Nanobody design against a putative signal transducing protein from Oligoflexus

The target is a putative signal transducing protein from Oligoflexus sp., possibly a single domain of it. The site is mostly helical. One helix presents L18, L22, C25, A26 and G29, with F14 and D16 just ahead of it. A second contributes L69 and L70, then runs into a loop from G72 to S74.

Target sequence: MNANIKKWVLLTSFSDRLQADLAACAIRGSGIRVELKSDDAGGLYPPLTVAYGVELYVPEEQLDHAKELLQGISDA

Starting nanobody: EVQLVESGGGLVQAGGSLRLSCAASGSLFNILAMGWYRQAPGKQRVVVASIASGGVIDYSNSVKGRFTISRDNAKNTVYLQMNSLKPEDTAVYYCWLIKINLPFYWGQGTQVTVSS

This is the structural model for those sequences.
């Protein structure tokens, strides 16, 4: 049931899939829903995004909470 | 600064068990999550298990039901109990830790080799 999701918004992206997966684990552990986009638009494109990066999306209403967790996200 | 030291890896026959440990030291406040990832030769690094500071646990589908992650907060140590091991579990296993503001930390890894 998508009871309260009006809009998914981009939170951040990582060029390293592992870092995206780890960040998603941490964000979900704080009660924030996260969807990762590593394959384009319903699978119409090749899954080359695994090689180029992963985007993290959160519900619009949780964006501010998610940003607090990501304060100071570095490329390290 | 955080340091993570993995131990407990080794050689084991298929169907066997191993317990990995990860001791964390340094600045250990504001931890959001800890966990394990692994990398087999020629394969991508994949998350195996995670445990958030609030207790939420997640596993990859390939290990669900066979592996158990746990944390001992008094020792700042995370464990990975690996049961019913298969040759495809052969990999270097790395402990990882993420803090608020999401700085990432990981150790040097411990080799797990499962013979058929």
């Amino acid at each position: 049931m998508n009871a309260n999701i009006k809009k998914w918004v981009l939170l951040t992206s990582f060029s390293d899939r592992l870092q995206a997966d780890l960040a998603a684990c941490a964000i979900r552990g704080s009660g924030i829903r996260v969807e990762l986009k590593s394959d384009d638009a319903g699978g119409l494109y090749p899954p080359l995004t695994v090689a180029y990066g992963v985007e993290l999306y959160v519900p619009e209403e949780q964006l501010d909470h998610a940003k607090e967790l990501l304060q100071g996200i570095s490329d390290a | 600064e955080v340091q993570l030291v993995e131990s407990g890896g080794g050689l084991v026959q298929a169907g066997g068990s191993l317990r990995l440990s990860c001791a964390a030291s340094g600045s250990l406040f504001n931890i959001l999550a800890m966990g394990w990832y692994r990398q087999a030769p020629g394969k991508q690094r994949v998350v195996v298990a995670s445990i958030a500071s609030g207790g939420v646990i997640d596993y990859s589908n390939s290990v669900k039901g066979r592996f158990t992650i746990s944390r001992d907060n008094a020792k700042n140590t995370v464990y990975l109990q690996m049961n019913s091991l298969k040759p495809e579990d052969t990999a270097v296993y790395y402990c990882w830790l993420i803090k608020i503001n999401l700085p990432f930390y990981w150790g040097q890894g411990t080799q797990v080799t499962v013979s058929s």

Numbering is sequential along each chain, with no antibody scheme applied. All structures and binding effects here are computed rather than measured. Edits are always in the nanobody, and each variant is compared with the template, the best design up to that point.

The first variant has V to F at position 56, in CDR2, and F to K at position 104, in CDR3. V56 rests on the target's G29, and F104 on its F14, Q19 and L22. The predicted effect is negative, and no reliable pose emerges. A charged lysine may suit that largely nonpolar patch poorly, though the added bulk at 56 could also matter.

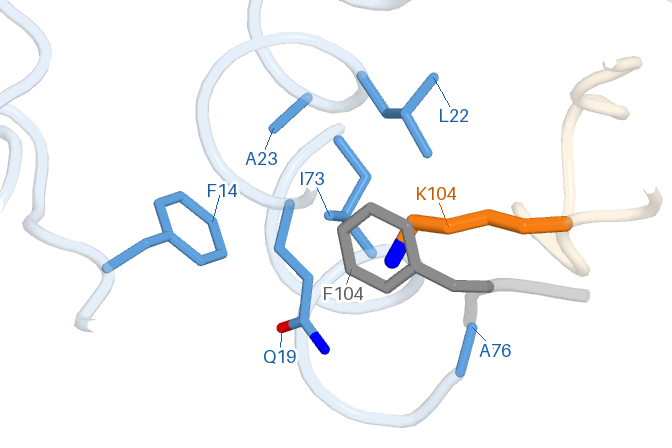
F to K at position 104 near the target's F14, Q19 and L22, with the old side chain gray, the new one orange and target residues blue. The close-ups each come from a single predicted structure, whose polar contacts are dashed; the text counts only contacts that most of the models share.

Next come L to Y at position 32, in CDR1, and S to G at position 50, in CDR2. The old residues touch the target's A26 and C25, respectively. Predicted affinity is much lower, with no dependable placement of the nanobody. The ring could crowd the helix, or glycine could loosen the nanobody's strand.

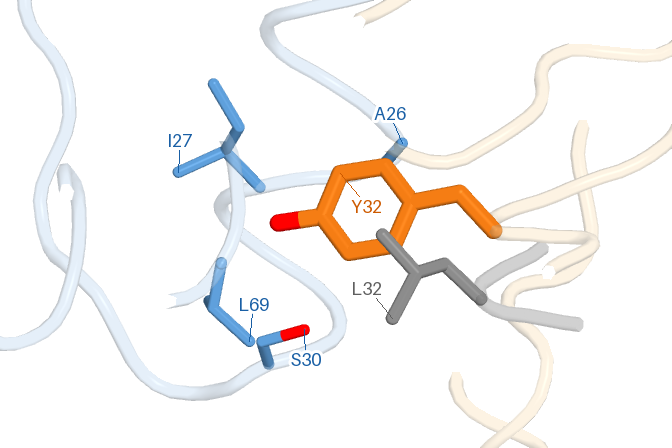
L to Y at position 32, with the target's A26, I27, S30 and L69.

The same contacts with the target's A26 and C25 are at stake in L to F at position 32 with S to Y at position 50. This pair is predicted to weaken binding greatly, and the pose is uncertain. Two new rings may be more than fits against these small helix residues.

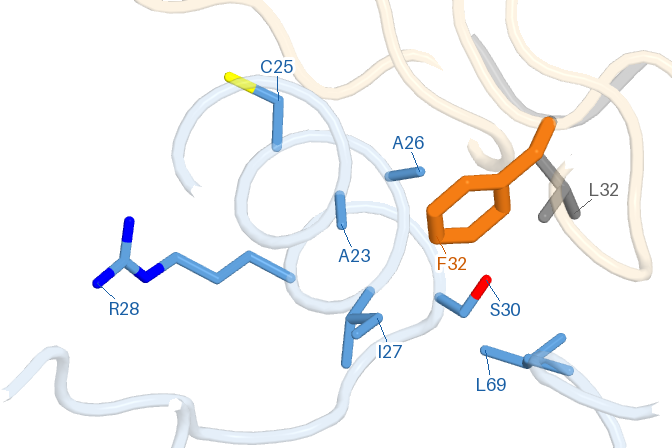
L to F at position 32, laid onto the template's pose, near the target's C25, A26, I27 and S30.

Within CDR3, I to Y at position 100 is paired with F to Y at position 104. I100 only grazes the target's L69, while F104 lies on its F14, Q19 and L22. Predicted affinity is about the same. Y100 now packs against L69, and Y104 keeps Q19 and L22, hydrogen bonds to the Q19 backbone and loses F14. Gains and losses may cancel.

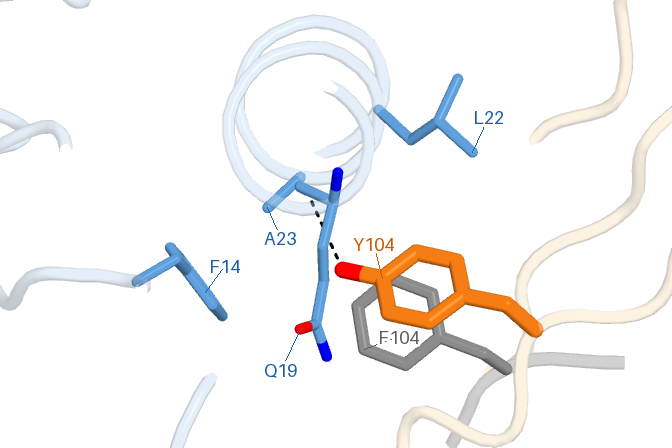
F to Y at position 104, with the target's F14, Q19, L22 and A23.

Another variant combines L to F at position 32 with I to L at position 98, in CDR3. Both old residues touch the target's A26, and I98 also meets its L22. The variant is predicted to bind more weakly and has no trustworthy pose. Both edits preserve hydrophobicity, which suggests that shape matters around A26.

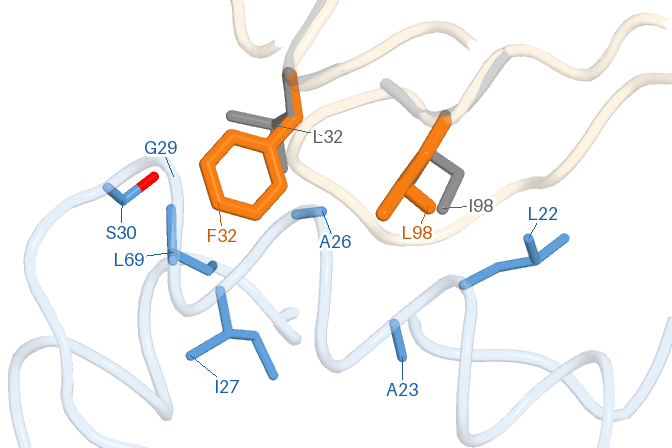
L to F at position 32 and I to L at position 98, laid onto the template's pose, near the target's L22, A23 and A26.

N to G at position 101 is made alone. This CDR3 asparagine forms a backbone-to-backbone hydrogen bond with the target's L69 and leans on its Q71 and G72. The edit is predicted to strengthen binding, and the variant becomes the template. G101 keeps the hydrogen bond without the other contacts, the nanobody's I100 settles onto L69, and its V47 leaves the target's D21. Glycine probably lets the loop fit the end of the helix more comfortably.

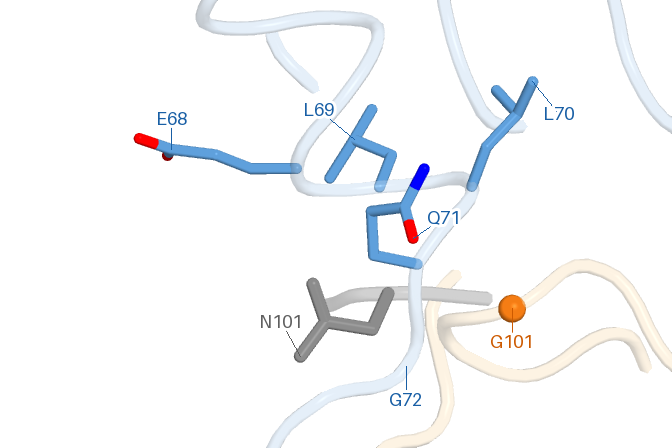
N to G at position 101, with the target's E68 through G72.

L to G at position 102 and F to L at position 104 follow. L102 sits on the target's L70, and F104 on its F14, Q19 and L22. Together they are predicted to diminish binding. G102 merely brushes L69, G72 and I73, and L104 retains only L22. The nanobody's I98 trades A26 for I73, and its W106 loses L22. New contacts from its V47 to L22 and from its G101 backbone to G72 apparently cannot replace the lost hydrophobic packing.

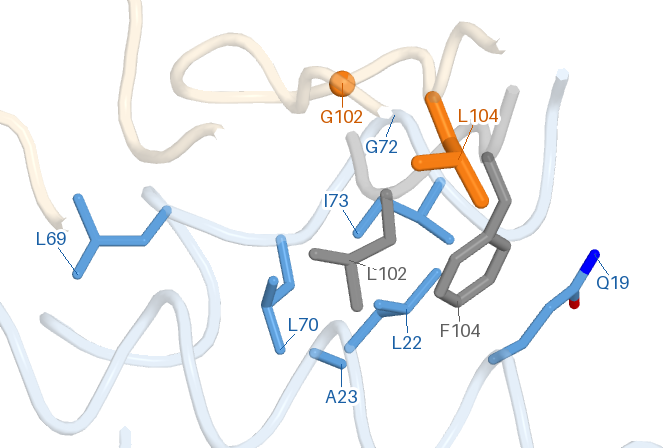
L to G at position 102 and F to L at position 104, near the target's Q19, L22, L69, L70 and I73.

The next edits are S to L at position 50 and I to E at position 98. In this template S50 touches the target's C25, and I98 its A23 and A26. The predicted effect is strongly negative, without a credible pose. Burying a carboxylate against alanines would be costly, although the larger residue at 50 may contribute.

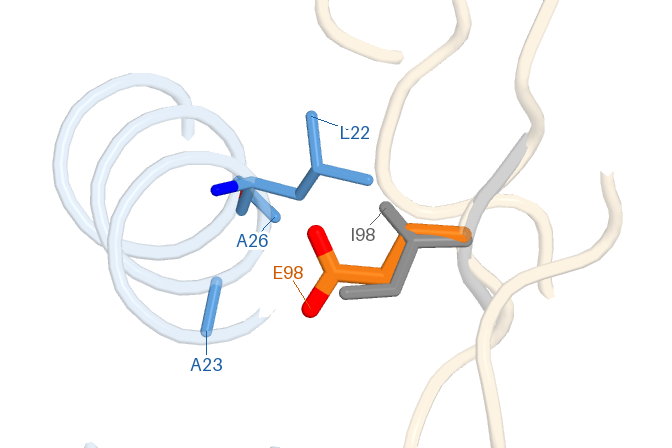
I to E at position 98, laid onto the template's pose, with the target's L22, A23 and A26.

W to S at position 96 replaces a CDR3 ring that covers the target's L22 and C25. Predicted affinity is far lower, and the complex has no well-defined pose. As the only edit, it shows how much the model depends on this tryptophan, probably because serine leaves a large hydrophobic space unfilled.

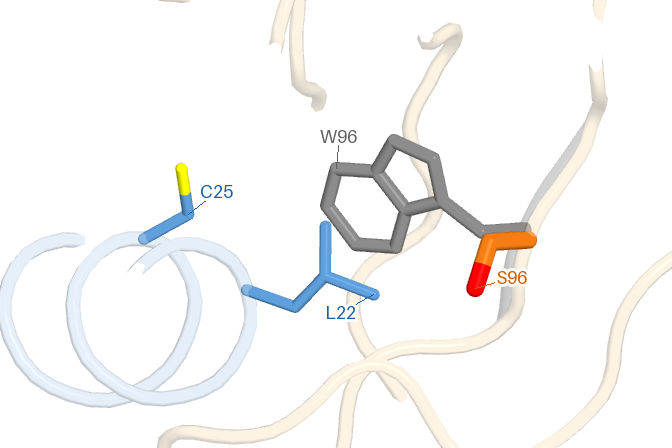
W to S at position 96, with the target's L22 and C25.

V to L at position 56 comes with I to V at position 98. V56 contacts the target's G29, and I98 its A23 and A26. This variant is predicted to bind more tightly and takes over as the template. L56 stays on G29, while V98 packs against L22 and A26. A shorter side chain at the centre and a longer one at the edge may match the helix better, but their shares cannot be separated.

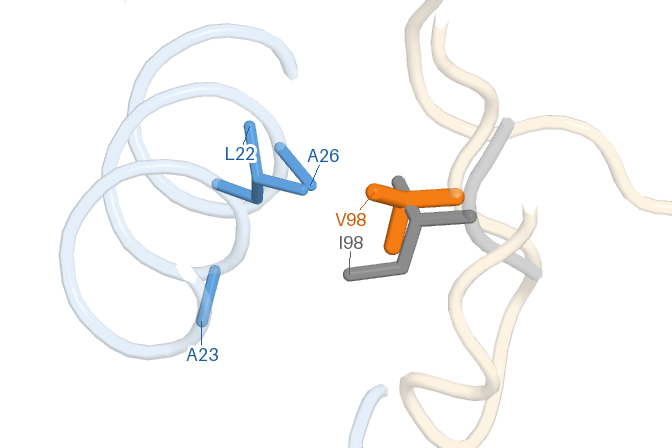
I to V at position 98, with the target's L22, A23 and A26.

V to I at position 98 is then combined with L to W at position 102. V98 lies on the target's L22 and A26, and L102 on its L70. The pair is predicted to diminish binding sharply. I98 keeps only A26. W102 spreads over the target's L11, T12, F14, A23, I27, L69 and L70 and hydrogen bonds to the L69 backbone, while the nanobody's F104 loses A23. Since earlier templates accommodate I98, the tryptophan is the likelier cause, perhaps by wedging between the helices. More contact need not mean a better fit.

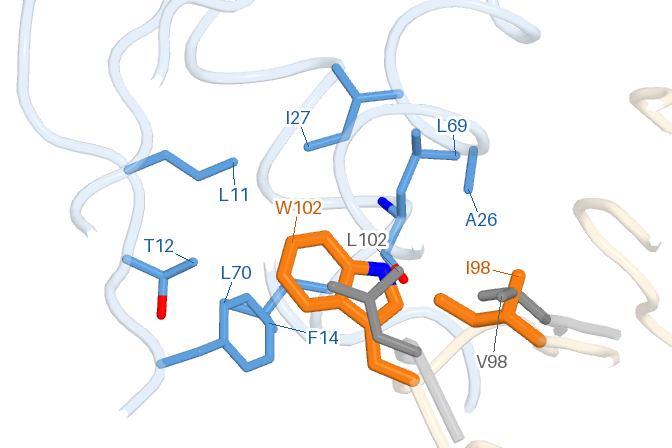
V to I at position 98 and L to W at position 102, near the target's L11, F14, A26, I27, L69 and L70.

L to T at position 32 and L to A at position 56 shorten side chains that touch the target's A26 and G29, respectively. The variant is predicted to bind much more weakly. T32 still reaches A26, but A56 makes no lasting contact and the nanobody's A33 comes away from A26. Thinner nonpolar cover over this end of the helix is a plausible reason.

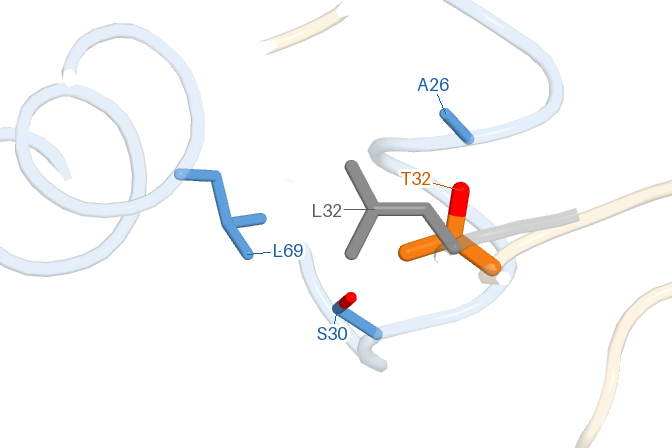
L to T at position 32, with the target's A26, S30 and L69.

A to G at position 52, in CDR2, accompanies P to I at position 103, in CDR3. A52 touches the target's G29, and P103 has no consistent partner. The predicted effect is neutral, so the template stays. G52 barely reaches G29, I103 also lacks a steady contact, and the nanobody's L102 gains the target's A23. The methyl at 52 seems to matter little, unless the other edit offsets its loss.

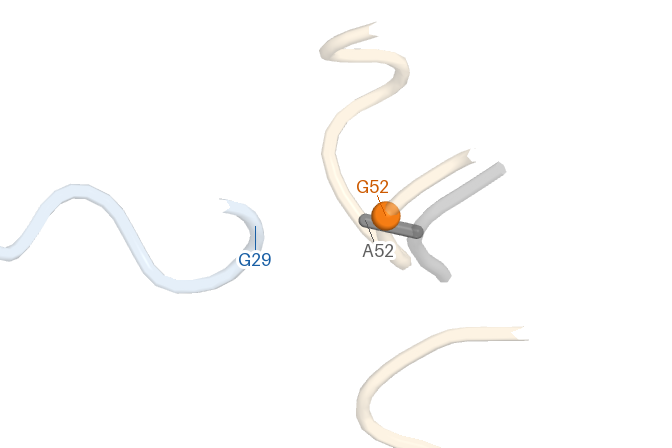
A to G at position 52, with the target's G29.

The following variant has A to V at position 33, in CDR1, and F to H at position 104. A33 meets the target's A26, and F104 its F14, Q19, L22 and A23. These edits are predicted to weaken binding. V33 adds C25. H104 hydrogen bonds to the Q19 backbone but gives up A23, and the nanobody's W106 loses L22. Histidine may be too polar here, or valine may hold the helix farther off.

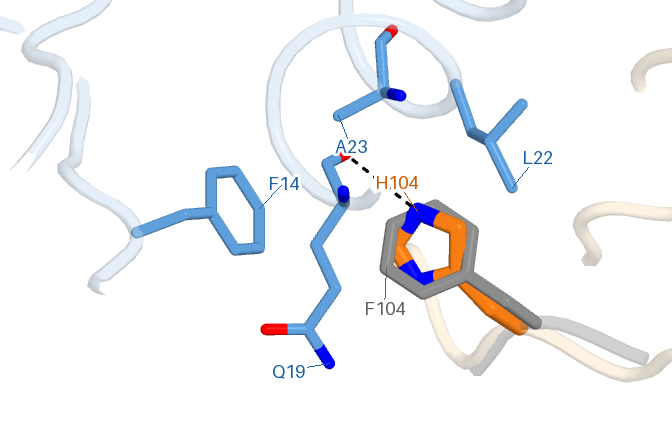
F to H at position 104, with the target's F14, Q19, L22 and A23.

L to V at position 56 is next paired with I to R at position 100. L56 rests on the target's G29, and I100 now on its G72. Predicted affinity is essentially unchanged. V56 only skims G29, R100 lightly touches L69, G72 and D75, and the nanobody's L102 picks up A23. Both positions seem peripheral enough to tolerate these swaps, and the arginine forms no evident salt bridge with D75.

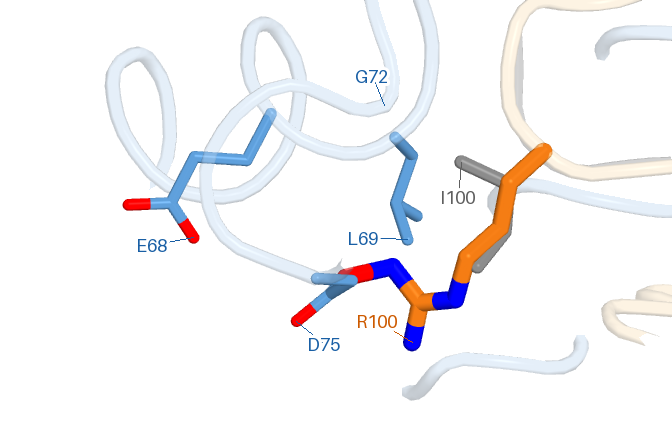
I to R at position 100, with the target's E68, L69, G72 and D75.

G to N at position 101 restores the starting residue where glycine makes a backbone hydrogen bond with the target's L69. The predicted effect is negative. The bond survives, but the nanobody's I100 loses the target's G72. Glycine is thus favored in both backgrounds, probably for the loop shape it allows.

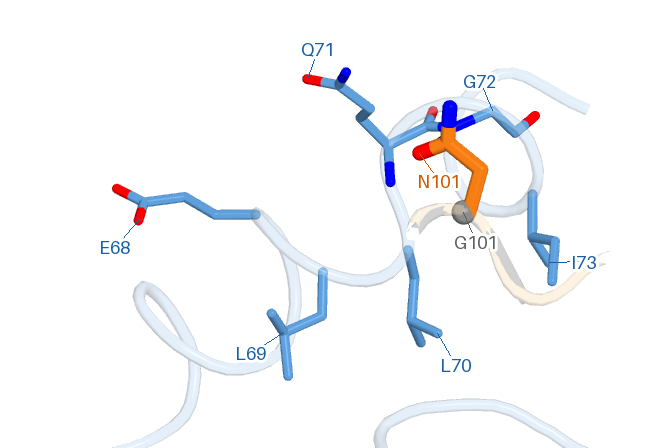
G to N at position 101, with the target's E68 through I73.

L to Y at position 32 and V to M at position 98 alter residues that share the target's A26, with V98 also on its L22. Predicted affinity is much lower, and no convincing pose is found. Enlarging both side chains likely overfills the space around A26.

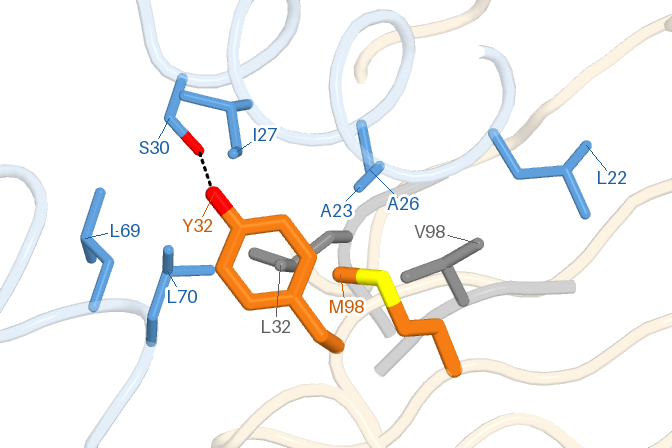
L to Y at position 32 and V to M at position 98, laid onto the template's pose, near the target's L22, A23, A26 and I27.

L to M at position 32 and S to K at position 50 change the contacts with the target's A26 and C25, respectively. They are predicted to weaken binding severely, leaving the pose unresolved. Methionine is a modest change, so a long, charged lysine against C25 is the more suspect edit, though neither is tested alone.

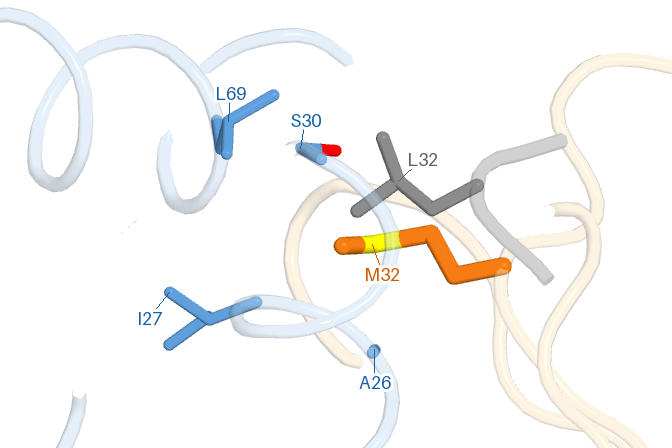
L to M at position 32, laid onto the template's pose, with the target's A26, I27, S30 and L69.

I to L at position 100 is combined with P to I at position 103. I100 touches the target's G72, while P103 has no regular contact. The pair is predicted to boost binding and becomes the template. L100 lies along the target's L69, G72, I73 and S74, and I103 remains without a steady partner. Leucine's broader fit is the likelier explanation, although replacing proline could also help by reshaping the loop.

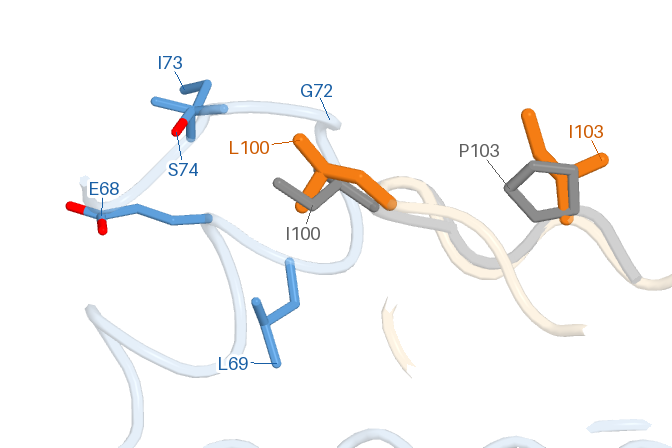
I to L at position 100 and P to I at position 103, with the target's E68, L69, G72, I73 and S74.

That variant is the best overall, carrying L56, V98, L100, G101 and I103. Its interface is modelled with confidence, and its predicted affinity is far higher than that of the starting nanobody.

Final sequence: EVQLVESGGGLVQAGGSLRLSCAASGSLFNILAMGWYRQAPGKQRVVVASIASGGLIDYSNSVKGRFTISRDNAKNTVYLQMNSLKPEDTAVYYCWLVKLGLIFYWGQGTQVTVSS

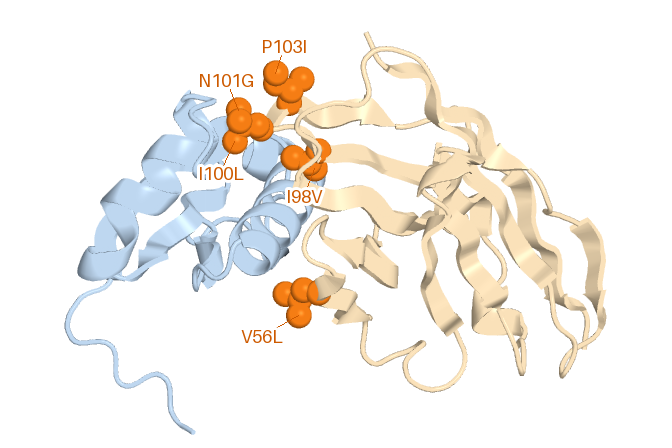
The final complex, with the target pale blue, the nanobody pale orange and side chains that differ from the start as orange spheres.

The predictions favor a close, mostly hydrophobic fit along the target's helix from L18 to G29. The nanobody's W96 covers L22 and C25, a compact V98 suits L22 and A26, and F104 spans F14, Q19, L22 and A23, with tyrosine apparently tolerated there. Its L32 and A33 sit on A26, its small S50 on C25, and its L56 on R28 and G29. Every variant altering 32 or 50 fares worse, though always alongside another edit. In the framework, Y37 and R45 meet the target's L18, R45 forms a salt bridge with D16, and W106 meets L22, but no edit probes these.

At the target's second helix and the loop beyond it, the predictions favor leucine at nanobody position 100, glycine at 101 with its backbone bonded to L69, and a medium-sized leucine at 102 against L70. They argue most directly against shrinking W96 to serine or restoring asparagine at 101. On the less certain evidence of paired edits, they also disfavor charges at 50, 98 or 104, aromatic rings at 32 or 50, and either glycine or tryptophan at 102.